# Mutating a minibinder against FhaB/FipA

The target is the FHA domain-containing protein FhaB/FipA from Brevibacterium.

Target sequence: PPGRAAPQHAPPPRAAPPQQQAPPVPRALHLTSGALAGMVIPLGAGPITLGRAGGNTVVLEDDFASGHHARIVPDSGRWYVEDLGSTNGTFINGQRLHSPVEMRIGTPVTIGHTTLELRP

Starting binder: PRRRRRRYRRLRLFLRNALRVARHRAPGEYFEARYRDGDRSFVLRGYVSPAFIREIERELREVERALRRA

Predicted complex (target, then binder):
């Protein structure tokens, strides 16, 4: 019978696989100023609403935020922030939002005196 | 005393928000919320379950009780 040529028993390499990295995915909401500074809330499958009213997902302690100020909505692997008709507005790069805008990782969003951003 | 009360108020705010987020998660989903306040950090981590939710609720009640006594 033909001999099976079993090469040595070198263990498989433990090297990282070839560089085929997916883009970083937002996984957490970081609150970076205001009363909530230092809090990290995990993102999930559904929207996050923000405002002073107790019915929001994230209740802001911020006198310059509206009761129902903004929401952060997942869509097709991306996250968007939308102002909900707030008195003082929702801002990215000093610009007031007038329609939903994608939240890219690291871009601060301002609601009253509260800032927040997405991170991996 | 005033520093301690501020720390309890901020922890309460964290726990209230973390609880709201956890309640909207699917059972069995991994959950991790964090809060850093100076040299202190607080971490809630685990898999979402009724027991996990009750643990957060219990911690919130303890903080609320401490604030009423202060």
């Amino acid at each position: 019978p033909p001999g099976r040529a079993a090469p040595q028993h070198a263990p498989p390499p433990r090297a990282a696989p070839p560089q085929q990295q997916a883009p970083p995915v937002p996984r957490a909401l970081h609150l970076t100023s205001g009363a909530l500074a230092g809090m990290v809330i995990p993102l999930g499958a559904g929207p996050i609403t923000l405002g002073r009213a107790g019915g929001n997902t994230v209740v802001l302690e911020d006198d310059f935020a509206s009761g129902h100020h903004a929401r952060i909505v997942p869509d097709s692997g991306r996250w968007y922030v939308e102002d909900l008709g707030s008195t003082n507005g929702t801002f990215i790069n000093g610009q007031r939002l007038h329609s939903p805008v994608e939240m890219r990782i690291g871009t601060p969003v301002t609601i009253g005196h509260t800032t927040l951003e997405l991170r991996p | 005393p005033r520093r301690r009360r501020r720390r309890y108020r901020r922890l309460r705010l964290f726990l209230r928000n973390a609880l709201r987020v956890a309640r909207h998660r699917a059972p069995g989903e991994y959950f991790e919320a964090r809060y850093r306040d100076g040299d202190r950090s607080f971490v809630l981590r685990g898999y979402v379950s009724p027991a996990f939710i009750r643990e957060i609720e219990r911690e919130l009640r303890e903080v609320e009780r401490a604030l009423r006594r202060a």

All structures and changes in binding described here are computed predictions, not measurements.

1. The first step is F14W+R34Y+Y35F+R36M. The binder's helix residue F14 and strand residue Y35 touch the target's M39, while R34 and R36 form backbone hydrogen bonds with the target's V40 and G38. The predicted consequence is weakened binding. These contacts survive, but the binder's L13 loses M39. No single mutation can be blamed, and the starting design stays.

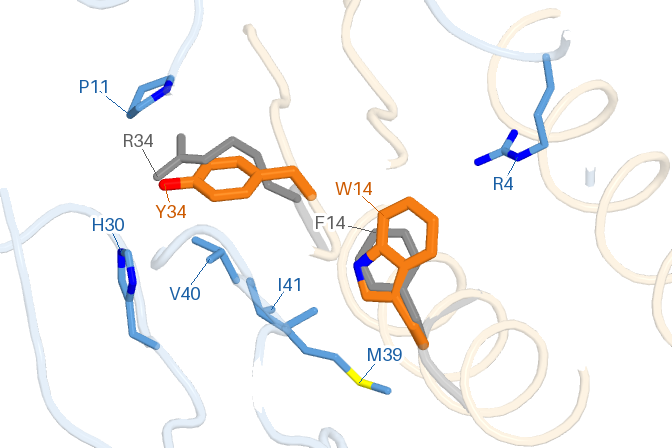
R34Y and F14W near the target's M39, V40 and I41, with old side chains gray, new ones orange and target residues blue. Throughout, dashed lines are the polar contacts of just the one model drawn; the discussion ignores those that don't recur across predictions.

2. Y35F is tried alone, removing the hydroxyl from a ring that lies against the target's M39. The computed verdict is an improved binder. F35 keeps that contact, and a nonpolar ring probably suits the methionine better. The setback in step 1 therefore seems to involve the other mutations. Y35F is carried forward.

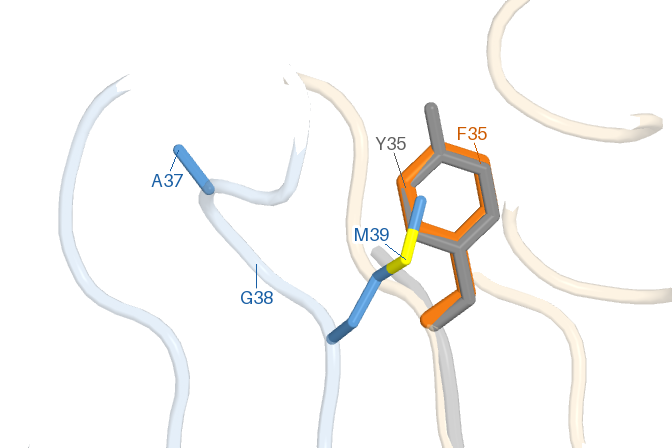
Y35F beside the target's A37, G38 and M39.

3. L13I alters a helix residue that touches the target's A35, L36, M39 and E61. Once it is introduced, the modelled interaction persists essentially unaltered. Isoleucine loses A35 but keeps the rest, so the change in branching appears tolerable. L13 stays.

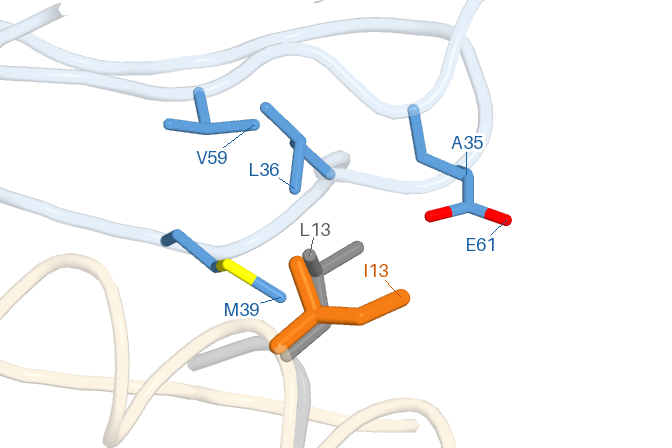
L13I with the target's A35, L36, M39, V59 and E61.

4. L13V+N17R+R20K+E32R changes the helix and the strand. Besides the L13 contacts just described, N17 touches the target's V58 and hydrogen-bonds to the backbone of V59, R20 rests against V59, and E32 grazes V40 and P42. The variant is predicted to bind far less avidly than the best design so far. It cannot be placed reliably on the target and is dropped. Losing the asparagine's hydrogen bond may contribute, but the mutations are not separated.

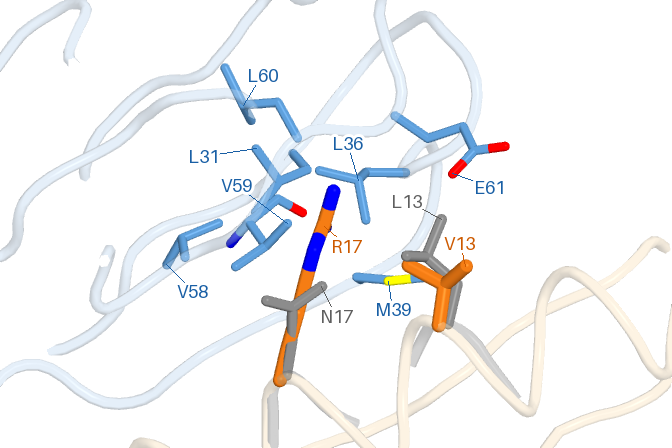
N17R and L13V superposed near the target's L36, M39, V58 and V59.

5. Next comes Y8L+R25F+A33M+R34S. The binder's Y8, in the helix, has no lasting target contact, while R25, in a loop, touches the target's P42 and hydrogen-bonds to the backbone of P42 and L43. On the strand, A33 hardly reaches V40 and P42, and R34 lies against V40. Compared with the best design so far, predicted binding is stronger. F25 covers the target's P42 and G44, and M33 reaches M39, I41 and P42. S34 keeps the backbone bond to V40, L8 stays clear of the target, and the binder's H24 now meets T57. Fuller coverage of a hydrophobic patch is a plausible cause, though credit belongs to the set. All four are carried forward.

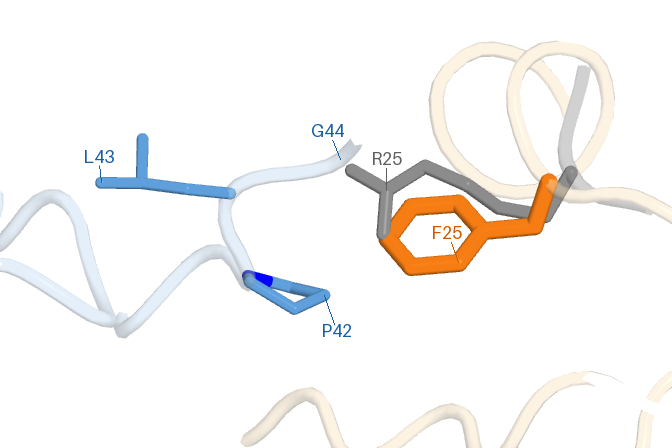
R25F with the target's P42, L43 and G44.

6. H24Y enlarges the helix residue lying against the target's T57. The expected consequence is weakened binding. Tyrosine still touches T57, while the binder's L13 loses the target's E61. The larger ring may shift the helix, although the contacts give no clear cause. H24 stays.

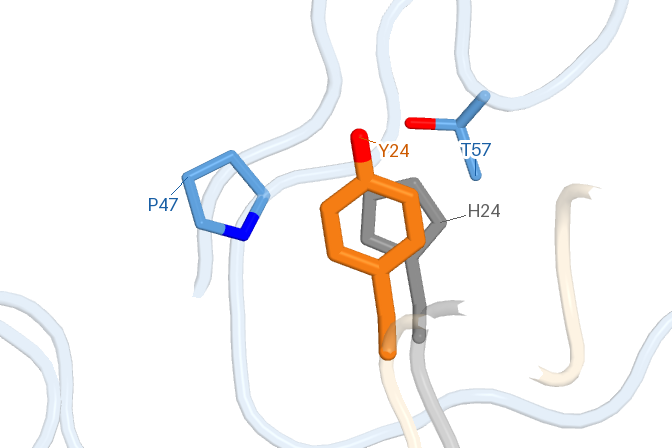
H24Y near the target's P47 and T57.

7. F14Y+E32V+M33L+F35Y centres on the binder residues around the target's M39, which F14, M33 and F35 all touch. M33 also meets I41 and P42, F35 meets G38, and E32 is peripheral. The computed verdict is a severely impaired binder. No dependable binding geometry emerges, and the set is discarded. Reversing step 2 probably costs something, as may a second hydroxyl near M39, but the individual shares are unknown.

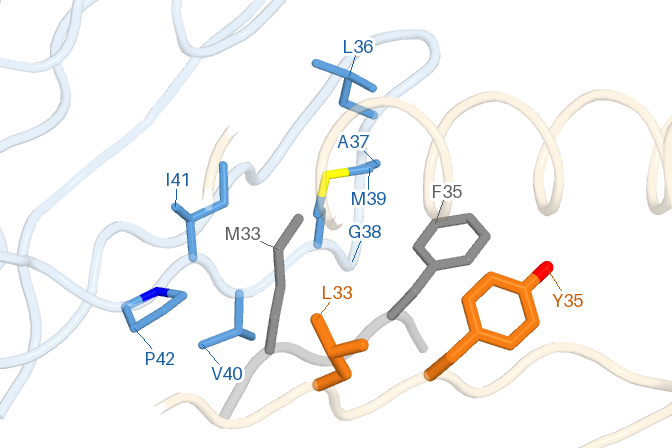
M33L and F35Y superposed along the target's L36 to P42.

8. F25M replaces the loop ring that covers the target's P42 and G44. With it in place, the predicted interaction is about the same. Methionine holds P42, and the binder's E29 picks up G44 and the backbone of A45. Elsewhere, N17 gains the target's M39, R10 loses its hydrogen bonds to A35 and A37, and L13 loses A35. Gains and losses may cancel, and a ring seems optional here. F25 stays.

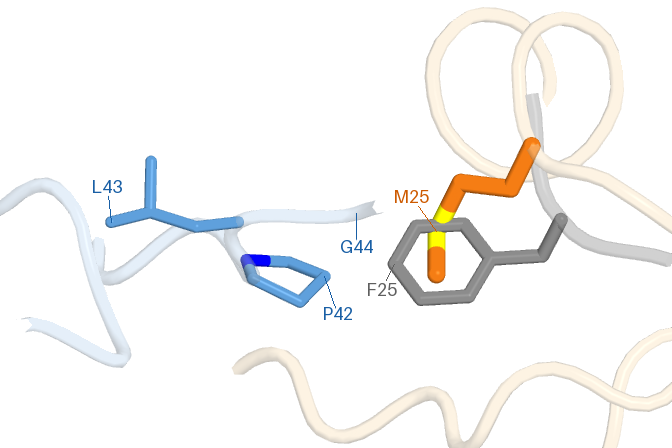
F25M with the target's P42, L43 and G44.

9. In R20V+V21S+H24F+R36T, the helix residues being replaced touch the target's V59 (R20), I41 and P42 (V21), and T57 (H24), while R36 pairs with the backbone of G38. The variant is expected to bind much less avidly than the best design so far. V20 moves to the target's T57, S21 scarcely reaches I41, and F24 turns to G46 and P47. T36 keeps the backbone bond. Smaller side chains at 20 and 21 probably leave the helix poorly seated, and the set is rejected.

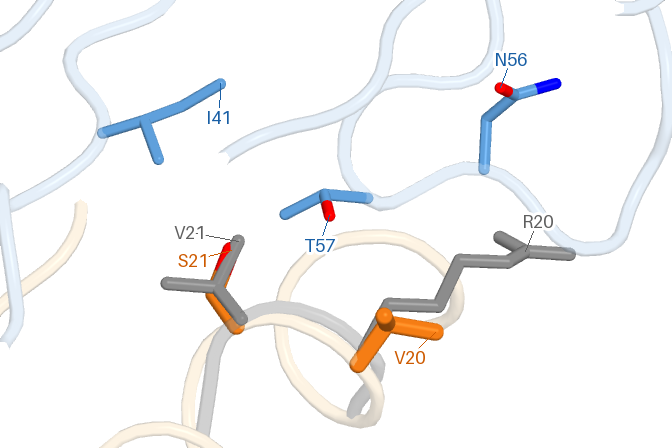
R20V and V21S near the target's I41, N56 and T57.

10. F31Y adds a hydroxyl to a strand residue resting on the target's P42. Against the best design so far, modelled binding is weaker. The proline contact remains, so the contacts do not explain the loss. A polar group may be costly in this setting, and F31 stays.

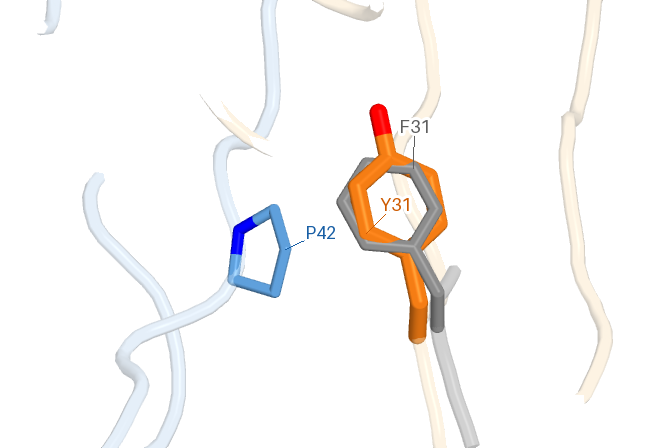
F31Y beside the target's P42.

11. F31M exchanges the same ring on the target's P42 for a flexible chain. The predicted consequence is weakened binding. Methionine only brushes the proline, and the binder's L13 loses A35. New contacts from H24 to the target's P47 backbone and from F35 to L36 apparently fail to compensate. A flat ring probably matches proline better, and F31 is retained.

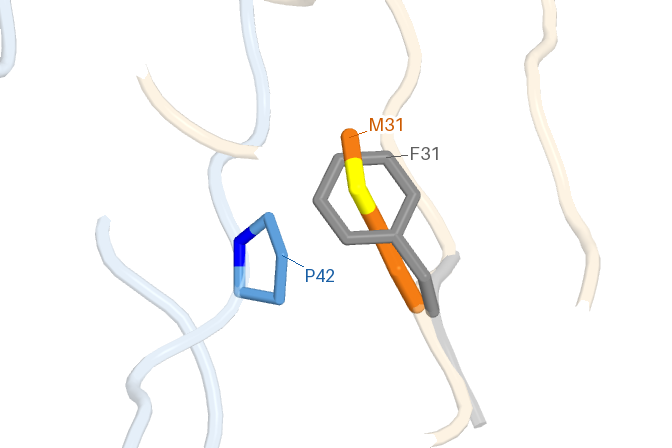
F31M beside the target's P42.

12. F31W offers the target's P42 a larger ring than phenylalanine. The computed verdict is an impaired binder. Tryptophan keeps the contact, and the binder's F25 gains the target's L43, so no lost contact accounts for the result. Taken together, the substitutions suggest that this site wants phenylalanine's particular size and nonpolar face. F31 stays.

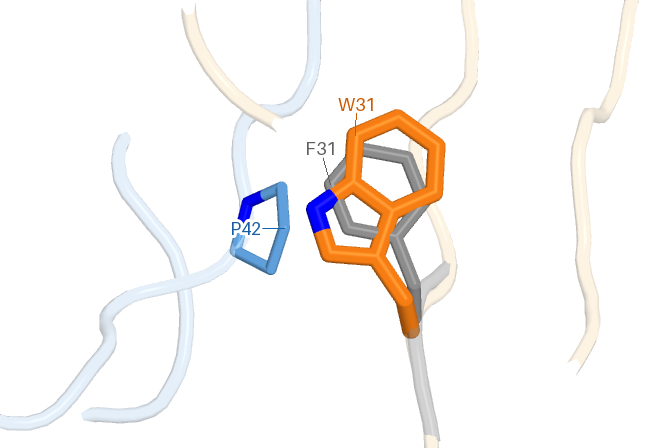
F31W beside the target's P42.

13. S34V alters a strand residue that holds the target's V40 through its backbone. Once valine is introduced, the predicted interaction persists at about the same strength. The bond remains and the side chain now touches V40, while the binder's N17 gains M39 and F35 gains L36. However, R10 and L13 lose the target's A35, and F14 loses M39. Backbone pairing seems to matter more here than the side chain. S34 stays.

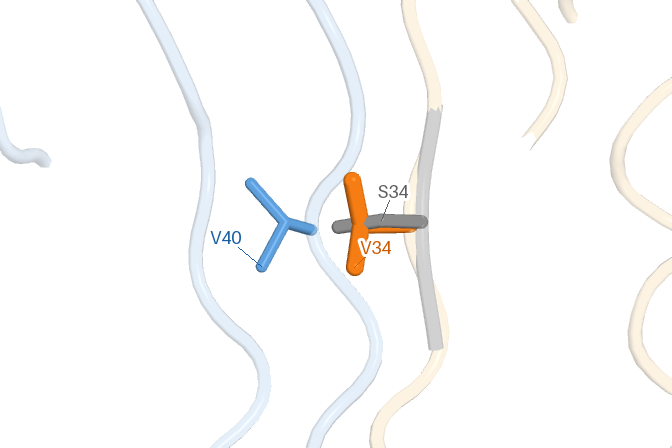
S34V beside the target's V40.

14. R20V is now tried alone, shortening the helix residue that lies against the target's V59. The variant is predicted to bind far less avidly than the best design so far. Valine touches T57 instead, and the binder's L13 loses A35. A short, branched residue probably covers too little of this target loop, and it also favors a helix less than arginine does. This mutation could account for much of the loss in step 9. R20 stays.

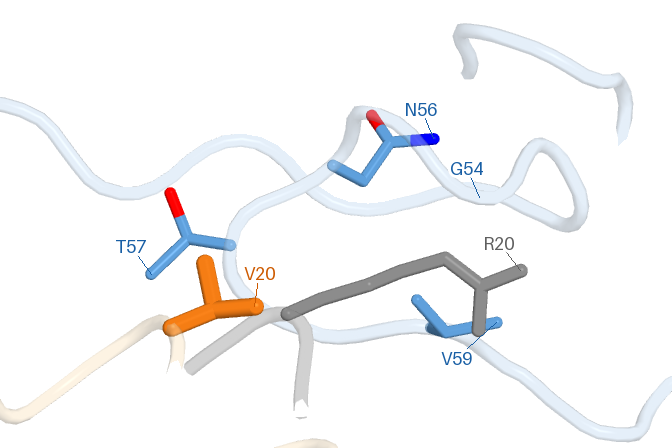
R20V with the target's G54, N56, T57 and V59.

15. R36K changes the strand residue paired with the target's G38. Relative to the best design so far, computed binding is equivalent. Lysine keeps both the positive charge and the backbone hydrogen bond, which needs no particular side chain. R36 is kept.

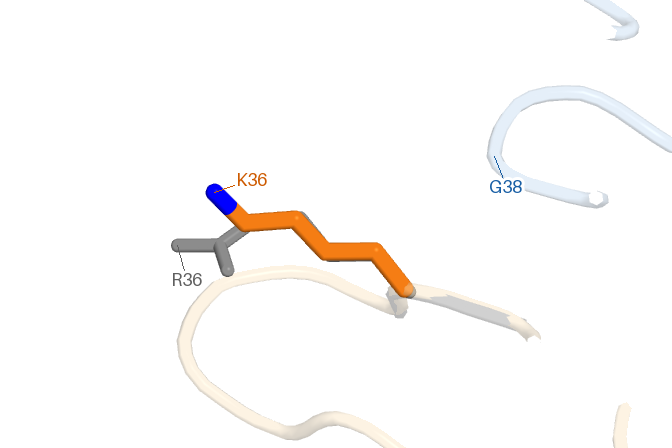
R36K beside the target's G38.

16. L13I returns, now in a binder carrying the step 5 mutations, where L13 touches the target's A35, L36 and E61. The predicted consequence is strengthened binding. I13 keeps only E61, R10 loses its bond to A37, and F14 largely leaves M39. On the binder's strand, F35 gains the target's L36 and R36 settles against G38. A small shift may seat the strand better, though the contacts do not establish this. The contrast with step 3 suggests that a mutation's value depends on the surrounding sequence. L13I is carried forward.

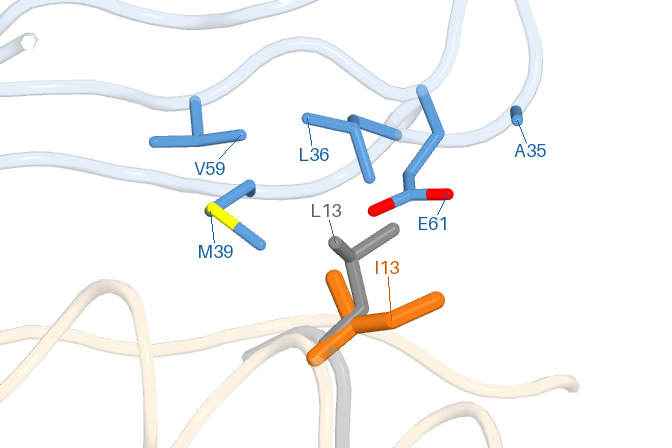
L13I with the target's A35, L36, M39, V59 and E61.

17. F14A+R20H+F25L+F31K replaces several large side chains. The binder's F14 grazes the target's M39, R20 spans T57 and V59, F25 covers P42 to G44, and F31 rests on P42. The computed verdict is a greatly impaired binder. It finds no trustworthy position on the target and is set aside. The earlier sensitivity of positions 20 and 31 makes them suspects, but neither is isolated here.

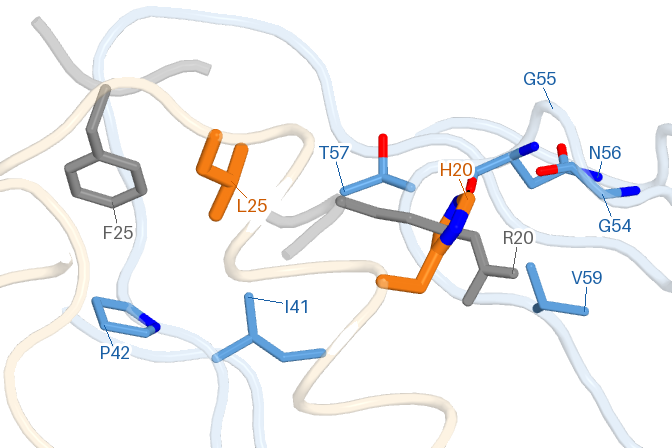
R20H and F25L near the target's I41, P42, T57 and V59.

18. E32D shortens a strand residue that only skims the target's V40 and P42. Once it is introduced, the modelled interaction is practically unchanged. Aspartate is equally peripheral and carries the same charge, which probably explains the tolerance. The binder's R10 loses its bond to the target's A35 at no evident cost. E32 stays.

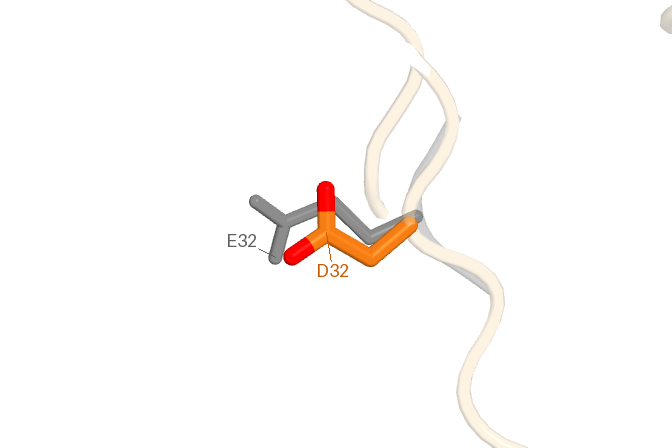
E32D, with no target residue close enough to be drawn.

19. R20Y puts a ring where arginine spans the target's T57 and V59. The variant is expected to bind about as well as the best design so far. Tyrosine touches only T57, but the binder's I13 takes up V59, R10 forms a salt bridge with E61, and F14 regains M39, while R36 keeps only its backbone bond to G38. Set beside R20V, this suggests that size matters more than charge at position 20. R20 stays.

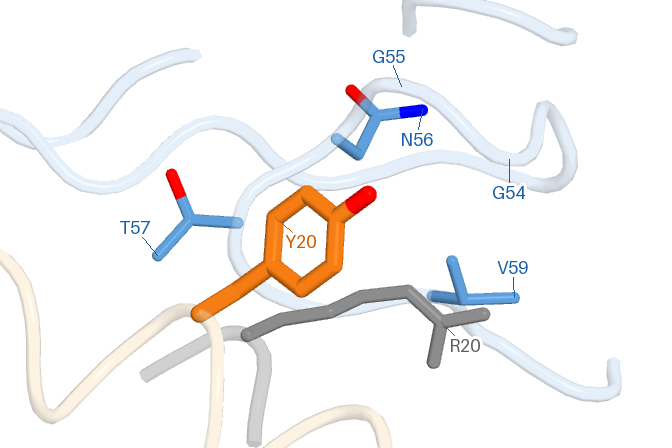
R20Y with the target's G54, G55, N56, T57 and V59.

The best design overall is that of step 16, carrying Y8L+L13I+R25F+A33M+R34S+Y35F. It is predicted to bind far better than the starting binder, and its interface is modelled with confidence.

Final binder: PRRRRRRLRRLRIFLRNALRVARHFAPGEYFEMSFRDGDRSFVLRGYVSPAFIREIERELREVERALRRA

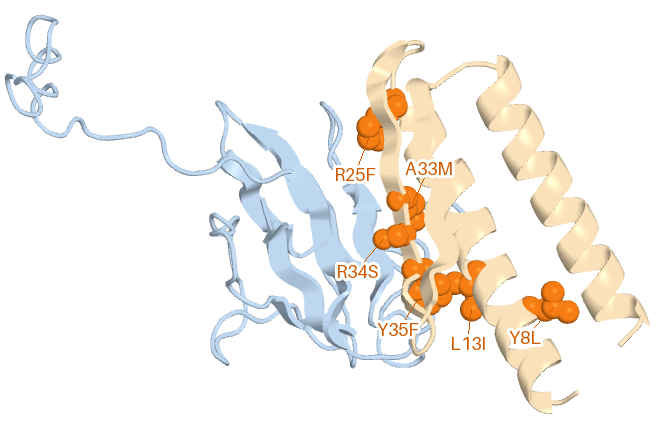
The final complex, with the target pale blue, the binder pale orange and side chains that differ from the start as orange spheres.

The predictions favor a binder that pairs a strand with the target's G38 and V40 and covers the hydrophobic stretch from M39 to P42. Binder positions 34 and 36 supply the backbone bonds and accept some side-chain variation. Phenylalanine is preferred at 35, beside the target's M39, and at 31, on P42. V21, M33 and a phenylalanine or methionine at 25 complete this nonpolar cover, although V21 and M33 are never tested alone.

Along the binder's helix, the favored design has isoleucine at 13 by the target's E61, asparagine at 17 bonded to the V59 backbone, a large residue such as arginine or tyrosine at 20, and histidine at 24 against T57. The predictions argue against valine at 20, tyrosine at 24, 31 or 35, and methionine or tryptophan at 31.